The binder covers a patch of the target where a helix runs alongside a strand. The strand offers exposed backbone for hydrogen bonding, while the helix presents small and nonpolar side chains flanked by polar ones. The target is a DUF6968 family protein from Brevibacterium aurantiacum, and the binder is a 113-residue nanobody. All structures here are modeled, so read every effect on binding as a prediction rather than a measurement.

Target sequence: MFTHIFYSHFHGASVRVSMDRPQQQHDGDYYCTVNIQCAKAEVDTSMNAYGVDPFQAIEAAVTIARAQMKHMDPELIVS

Starting nanobody: QVQLQESGGGLVQAGGSLRLSCAASGNPRDLELMGWYRQAPGKEREFVAAIFYGGSTVYADSVKGRFTISRDNAKNTVYLQMNSLKPEDTAVYYCASLLGNYWGQGTQVTVSS

Predicted structure:
Amino acid sequence: MFTHIFYSHFHGASVRVSMDRPQQQHDGDYYCTVNIQCAKAEVDTSMNAYGVDPFQAIEAAVTIARAQMKHMDPELIVS
Amino acid sequence: QVQLQESGGGLVQAGGSLRLSCAASGNPRDLELMGWYRQAPGKEREFVAAIFYGGSTVYADSVKGRFTISRDNAKNTVYLQMNSLKPEDTAVYYCASLLGNYWGQGTQVTVSS
Repeated sequence: MFTHIFYSHFHGASVRVSMDRPQQQHDGDYYCTVNIQCAKAEVDTSMNAYGVDPFQAIEAAVTIARAQMKHMDPELIVS
Repeated sequence: QVQLQESGGGLVQAGGSLRLSCAASGNPRDLELMGWYRQAPGKEREFVAAIFYGGSTVYADSVKGRFTISRDNAKNTVYLQMNSLKPEDTAVYYCASLLGNYWGQGTQVTVSS
């Protein structure tokens, strides 16, 4: 599990973003679970990012996690 | 410079199905990751599902197995097939360009018991 904590100026609170290692589904596809938590905003969302191999699932999970960070803090600058 | 137009919302009985569409135009980079959020009265907007241009998908745990996201890249259109609908799915559904942080105006979905 990979975890990152940052402060959201929009919510005035810390946000926890986590990503699990890729896991294989029964049909052979892979997924990574991403979770976004911010207690003050009452956010606790789990989502699964899917790919045909573990690297594609990781890429999808990283991309969605970064999009969710920007959603939780619109002032966050990501270059 | 991204335009998003949702359609397909309406009233449906619990257990029913509904298909939402989102016609999109704009910078291709901003359309790479498209998806849906929803907002019920008095609640914050929550993530539902997203799809990459290449077809990889992301689903919130709450809708996995009931909702299917898809896209037609030739039409720049994203679809959300919603099956086994529950009253808890009642919300305004917003199409989003997740990387560009653009939003449609929303379409109402109401699920009655």

Residues are numbered sequentially along each chain, not by an antibody scheme. At the start, the binder's T57, Y59 and D61 form backbone hydrogen bonds with target strand residues Y50, N48 and S46. Binder F47, F52 and V58 supply nonpolar contacts, while Y37 and W103 meet the helix at target H71. Each variant is built on the incumbent, the best design so far, and compared with it.

## Variant 1: L98R

Basically, L98R pushes predicted binding sharply downward. The binder's L98, in CDR3, only grazes target I64, A67 and Q68, yet with arginine there the model finds no convincing way to dock. A long, charged side chain probably suits this largely nonpolar stretch of helix poorly. The starting design stays the incumbent.

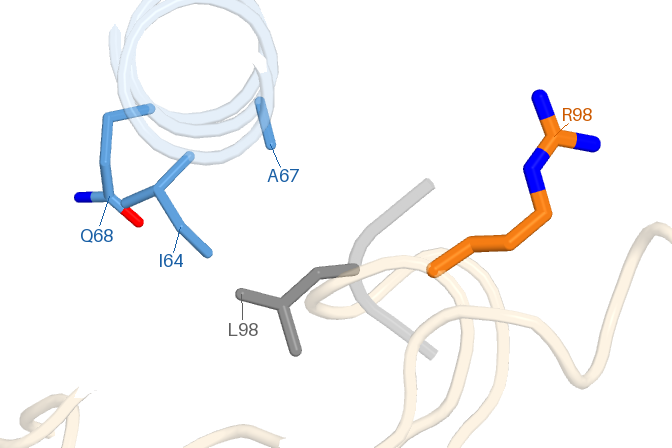
L98R beside target I64, A67 and Q68, with the old side chain in gray, the new one in orange and target residues in blue. In every panel, a dashed line is a polar contact in that particular model; some don't hold up in repeat predictions, and the text doesn't count them.

## Variant 2: L33M and S56G

In the model, L33M and S56G render the binder less sticky, and neither is kept. In CDR1, methionine rests against target T63 and I64, which leucine only brushed. In CDR2, glycine stays as marginal to target Y50 and Q56 as serine was. Binder Y37 also loses its packing against target H71. That loss or a floppier CDR2 could be responsible, but the two swaps can't be separated.

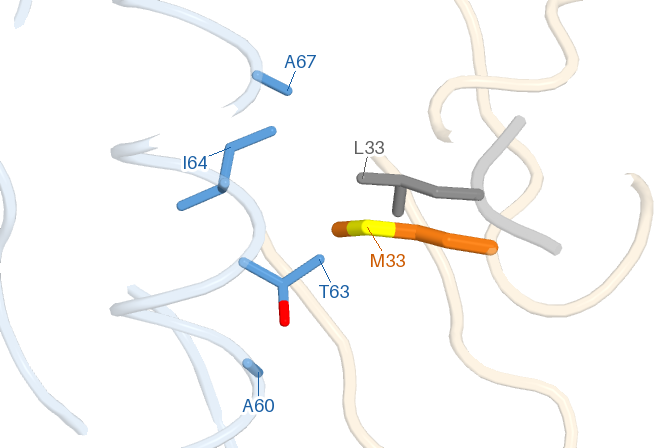
L33M with target A60, T63, I64 and A67.

## Variant 3: L98Q

The binder is altered by L98Q, and its predicted grip loosens greatly. The light contact of leucine with target I64, A67 and Q68 gives way to an uncertain pose, so the swap is dropped. Glutamine is neutral, so charge alone can't explain both results here. More likely the position needs a nonpolar side chain, whether to face the helix or to support CDR3.

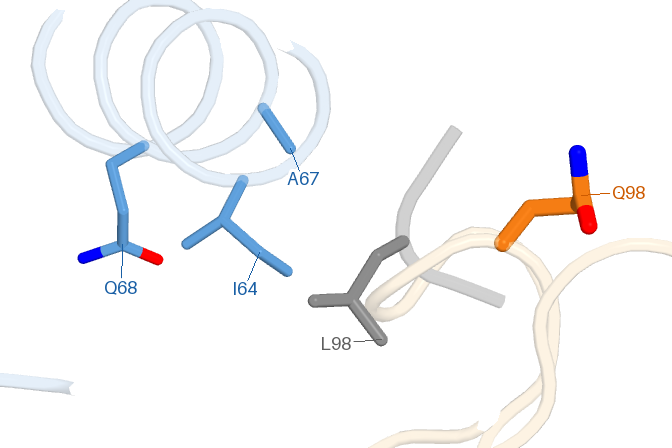
L98Q next to target I64, A67 and Q68.

## Variant 4: L33E and A50R

Together, L33E and A50R drive predicted binding far down, and both are discarded. The binder's L33 and A50 each sit lightly against target I64, with L33 also near T63 and A67. After the swaps, no reliable complex emerges. Burying either charge beside an isoleucine could be costly, and arginine needs much more room than alanine.

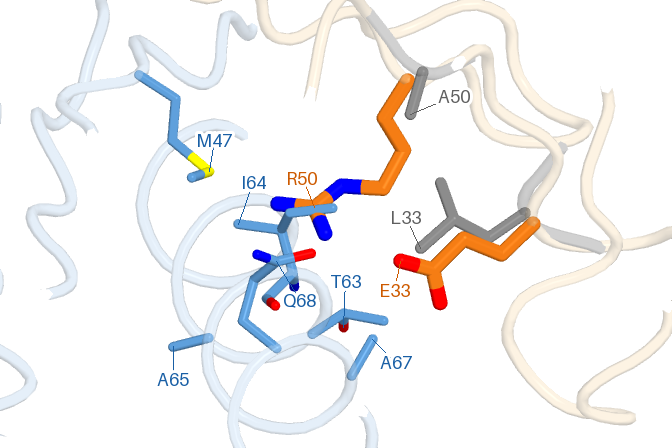
L33E and A50R laid onto the earlier design's pose, near target M47, T63, I64, A67 and Q68.

## Variant 5: F52S

F52S renders the binder far less sticky in the prediction. The CDR2 phenylalanine lies on target A60 and T63, whereas the serine version has no settled binding position. A small hydroxyl side chain presumably leaves that surface uncovered, losing a nonpolar anchor. The incumbent stands.

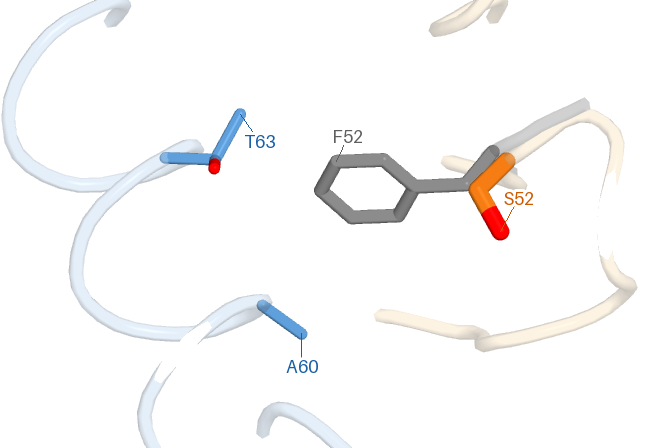
F52S opposite target A60 and T63.

## Variant 6: L33Y

With L33Y, the computed grip loosens. Tyrosine presses on target T63, where leucine skimmed T63, I64 and A67, and binder S56 gains a hydrogen bond to the backbone of target Y50. These added contacts don't explain the decline, though the bulky ring may fit awkwardly. Leucine stays.

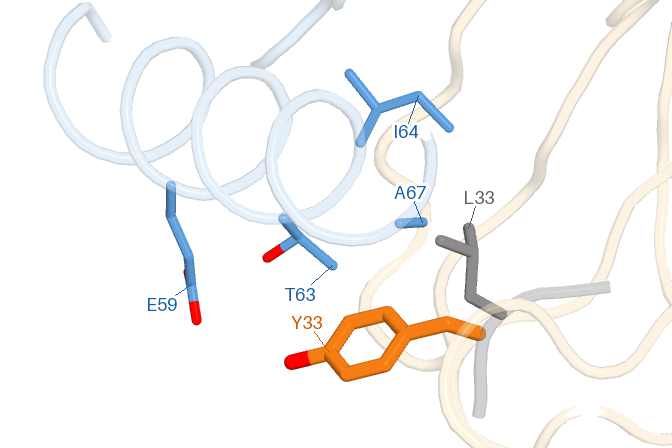
L33Y among target E59, T63, I64 and A67.

## Variant 7: L99E

Basically, L99E moves predicted binding nowhere. The CDR3 leucine grazes target T63 and A67, and glutamate grazes T63 and K70. The position seems exposed enough to tolerate a charge, but being near the lysine brings no evident reward. The incumbent is unchanged.

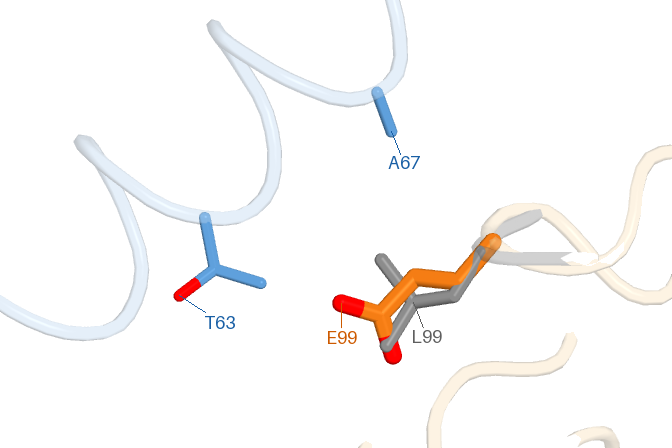
L99E alongside target T63 and A67.

## Variant 8: S56F and L99V

S56F and L99V leave the modeled binder much less sticky, and neither goes forward. Both original residues make faint contacts, binder S56 with target Y50 and Q56, and binder L99 with target T63 and A67. The variant can't be placed with confidence. Phenylalanine may crowd the space between strand and helix, although valine could also disturb CDR3.

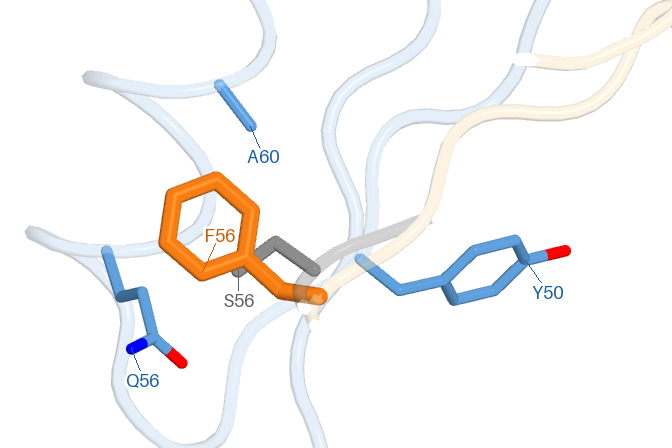
S56F with target Y50, Q56 and A60.

## Variant 9: S56K and L98P

The binder takes on S56K and L98P, and its expected grip slackens severely. Serine's slight contact with target Y50 and Q56, and leucine's with I64, A67 and Q68, give way to no dependable pose. Lysine adds length and charge, while proline restricts the backbone and removes a hydrogen-bond donor. Either could be the cause, and both are dropped.

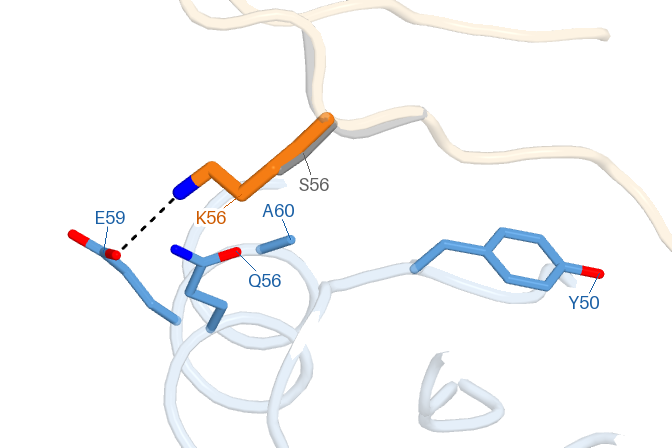
S56K near target Y50, Q56, E59 and A60.

## Variant 10: M34L and F52I

M34L and F52I push predicted binding upward, making this the new incumbent. Binder residue 34, in CDR1, has no persistent target contact before or after. Isoleucine at 52 covers target A60 and T63 just as phenylalanine did, so an aromatic ring isn't required. Binder K64 even loses its hydrogen bond to target Y50. The contacts leave the gain unexplained, and it could come from a better fit at 52 or from internal packing at 34.

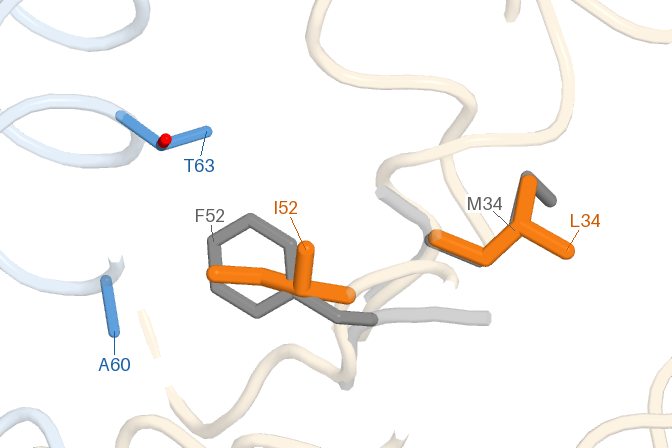
F52I and M34L, with target A60 and T63.

## Variant 11: G54N

G54N renders the binder stickier in the model and joins the incumbent. The CDR2 glycine had no lasting contact, while asparagine just reaches target Q56 and E59, polar neighbors that suit its amide. Binder L33 also settles against target T63. The benefit may come partly from a subtle shift in how the loops sit.

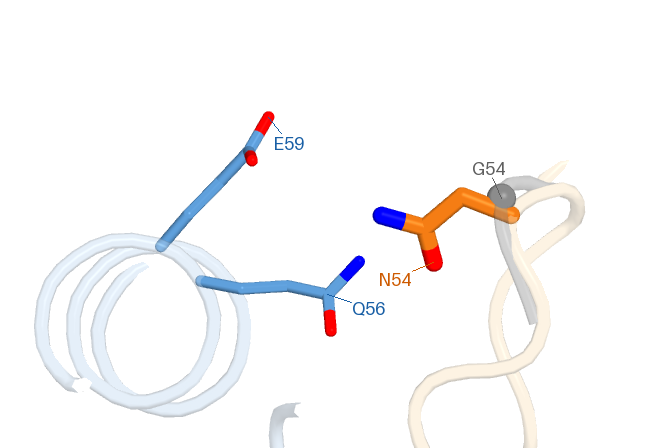
G54N beside target Q56 and E59.

## Variant 12: I52D

I52D loosens the predicted grip drastically and is rejected. Isoleucine sat on target A60 and T63, but aspartate holds no steady contact. Binder L33 and L99 also lose their packing on target T63 and A67, respectively, and a new hydrogen bond from binder D61 to target N48 doesn't compensate. As with serine, a short polar side chain seems unable to anchor the binder to the helix.

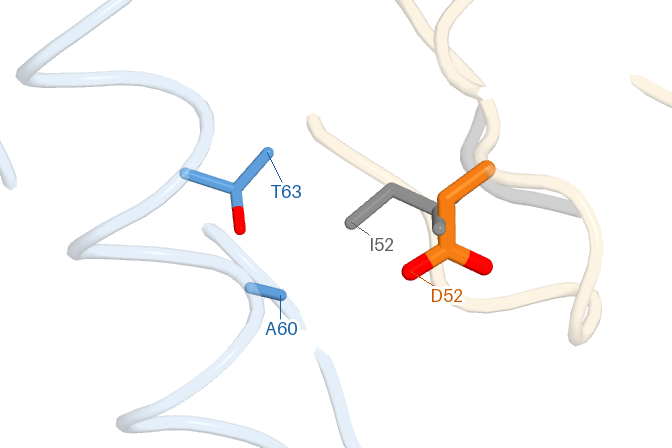
I52D facing target A60 and T63.

## Variant 13: L33I and L99Q

L33I and L99Q send predicted binding downward, so both leucines remain. Isoleucine at 33 preserves the contact with target T63. In the incumbent, binder L99 now leans on target A67 and hydrogen-bonds through its backbone to target K70. Glutamine keeps that bond but gives up the packing. This is a plausible cost, though glutamate was tolerated here earlier, and the changed branching at 33 may matter too.

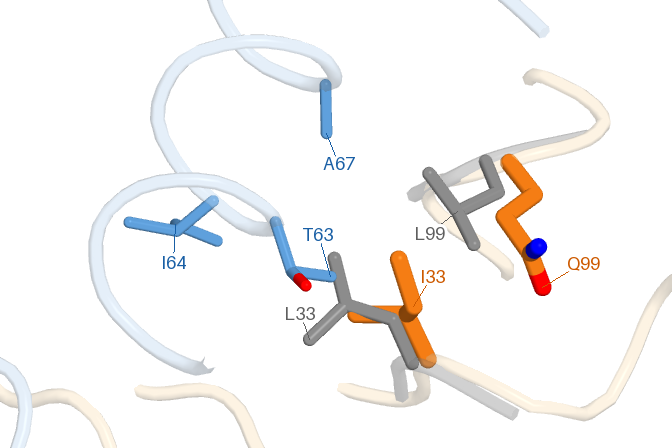
L33I and L99Q with target T63, I64 and A67.

## Variant 14: V58N and G100S

V58N and G100S make the binder far less sticky by prediction, and neither is retained. Binder V58 nestles among target M47, A49 and I64, bridging strand and helix, while G100 in CDR3 makes no consistent contact. The variant yields no trustworthy pose. A polar amide in that greasy hollow is the likelier problem, but losing glycine's flexibility can't be ruled out.

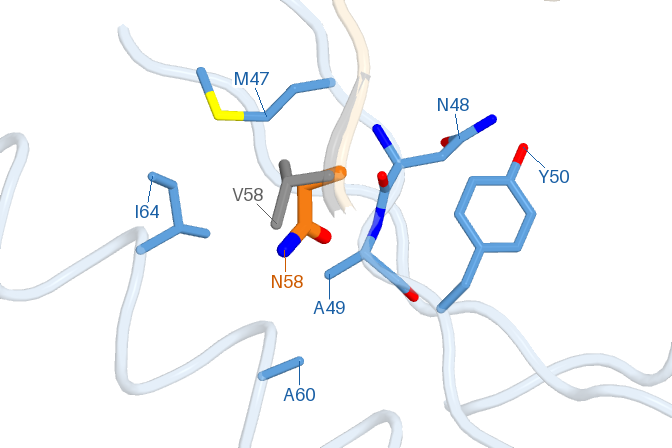
V58N laid onto the earlier design's pose, near target M47, A49, Y50, A60 and I64.

## Variant 15: I52L and S56A

The binder is altered by I52L and S56A, and its predicted grip tightens, giving a new incumbent. Leucine keeps the contacts with target A60 and T63. Alanine packs against target Q56, where serine only brushed Y50, Q56 and A60. Binder L33 adds target I64 to its contacts, and binder L99 adds T63 while losing its backbone bond to K70. The pair appears to seat the binder more snugly on the helix, though neither swap can be credited alone.

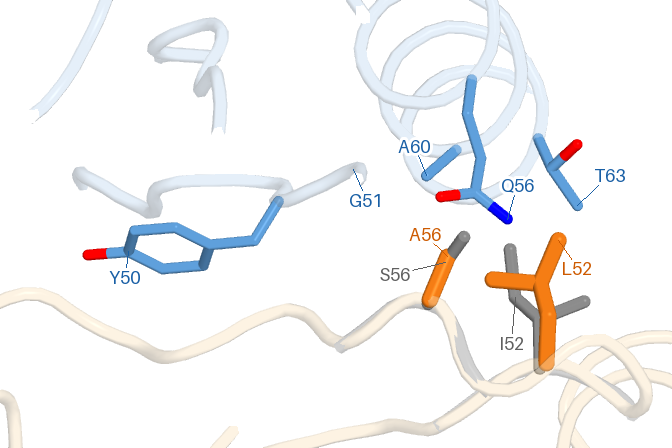
I52L and S56A with target Y50, Q56, A60 and T63.

## Variant 16: N54L and T57Y

Basically, N54L and T57Y pull predicted binding down, and both are set aside. Leucine at 54 still skims target Q56 but no longer reaches E59. Tyrosine at 57 keeps the backbone hydrogen bond with target Y50 and also packs against it. Meanwhile, binder L52 loses contact with target T63, so extra contact on the strand may come at the helix's expense.

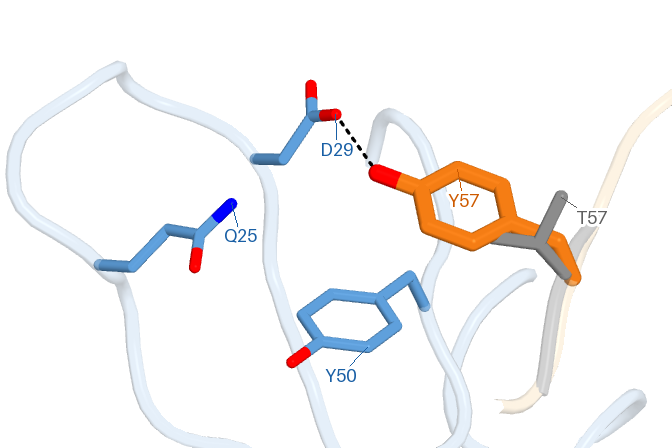
T57Y near target Q25, D29 and Y50.

## What this target wants

The best design overall is variant 15, which differs from the start by M34L, F52L, G54N and S56A. It is predicted to bind far better than the starting nanobody, and its interface is modeled with confidence.

Final nanobody: QVQLQESGGGLVQAGGSLRLSCAASGNPRDLELLGWYRQAPGKEREFVAAILYNGATVYADSVKGRFTISRDNAKNTVYLQMNSLKPEDTAVYYCASLLGNYWGQGTQVTVSS

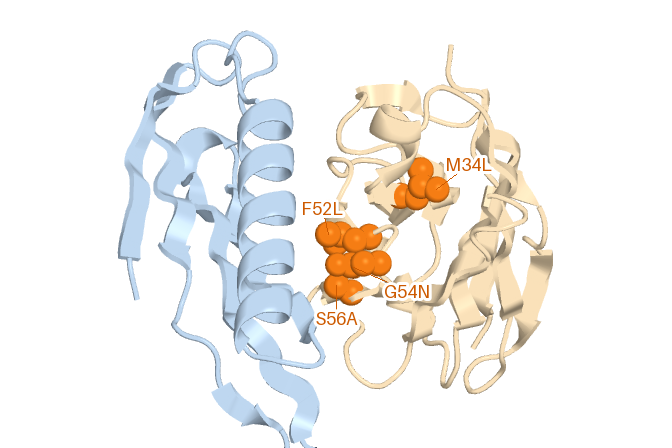
The whole final complex, with the target in pale blue, the binder in pale orange and side chains that differ from the start as orange spheres.

The predictions favor a binder that pairs with the strand and lays compact nonpolar side chains on the helix. Binder T57, Y59 and D61 hold the backbone of target Y50, N48 and S46, while F47 and V58 cover target M47 and I64. Binder Y37 hydrogen-bonds to target Q68 and joins W103 against target H71. Most of these persistent contacts were never tested by a swap.

The clearest modeled needs are a hydrophobic residue at binder position 52, over target A60 and T63, and leucine at 98, despite its light contact. The best design also keeps leucine at 33 and 99, although 99 looks more forgiving. Near target Q56, the predictions favor a polar asparagine at binder position 54 and a small alanine at 56, the latter tested only alongside another swap.

Avoid polar or charged side chains at binder positions 52 and 98, and tyrosine at 33. Paired swaps suggest, less firmly, avoiding charge at 33 and 50, bulk at 56 and polarity at 58. Extra contacts alone are a poor guide, since several variants gain one and are still predicted to bind more weakly.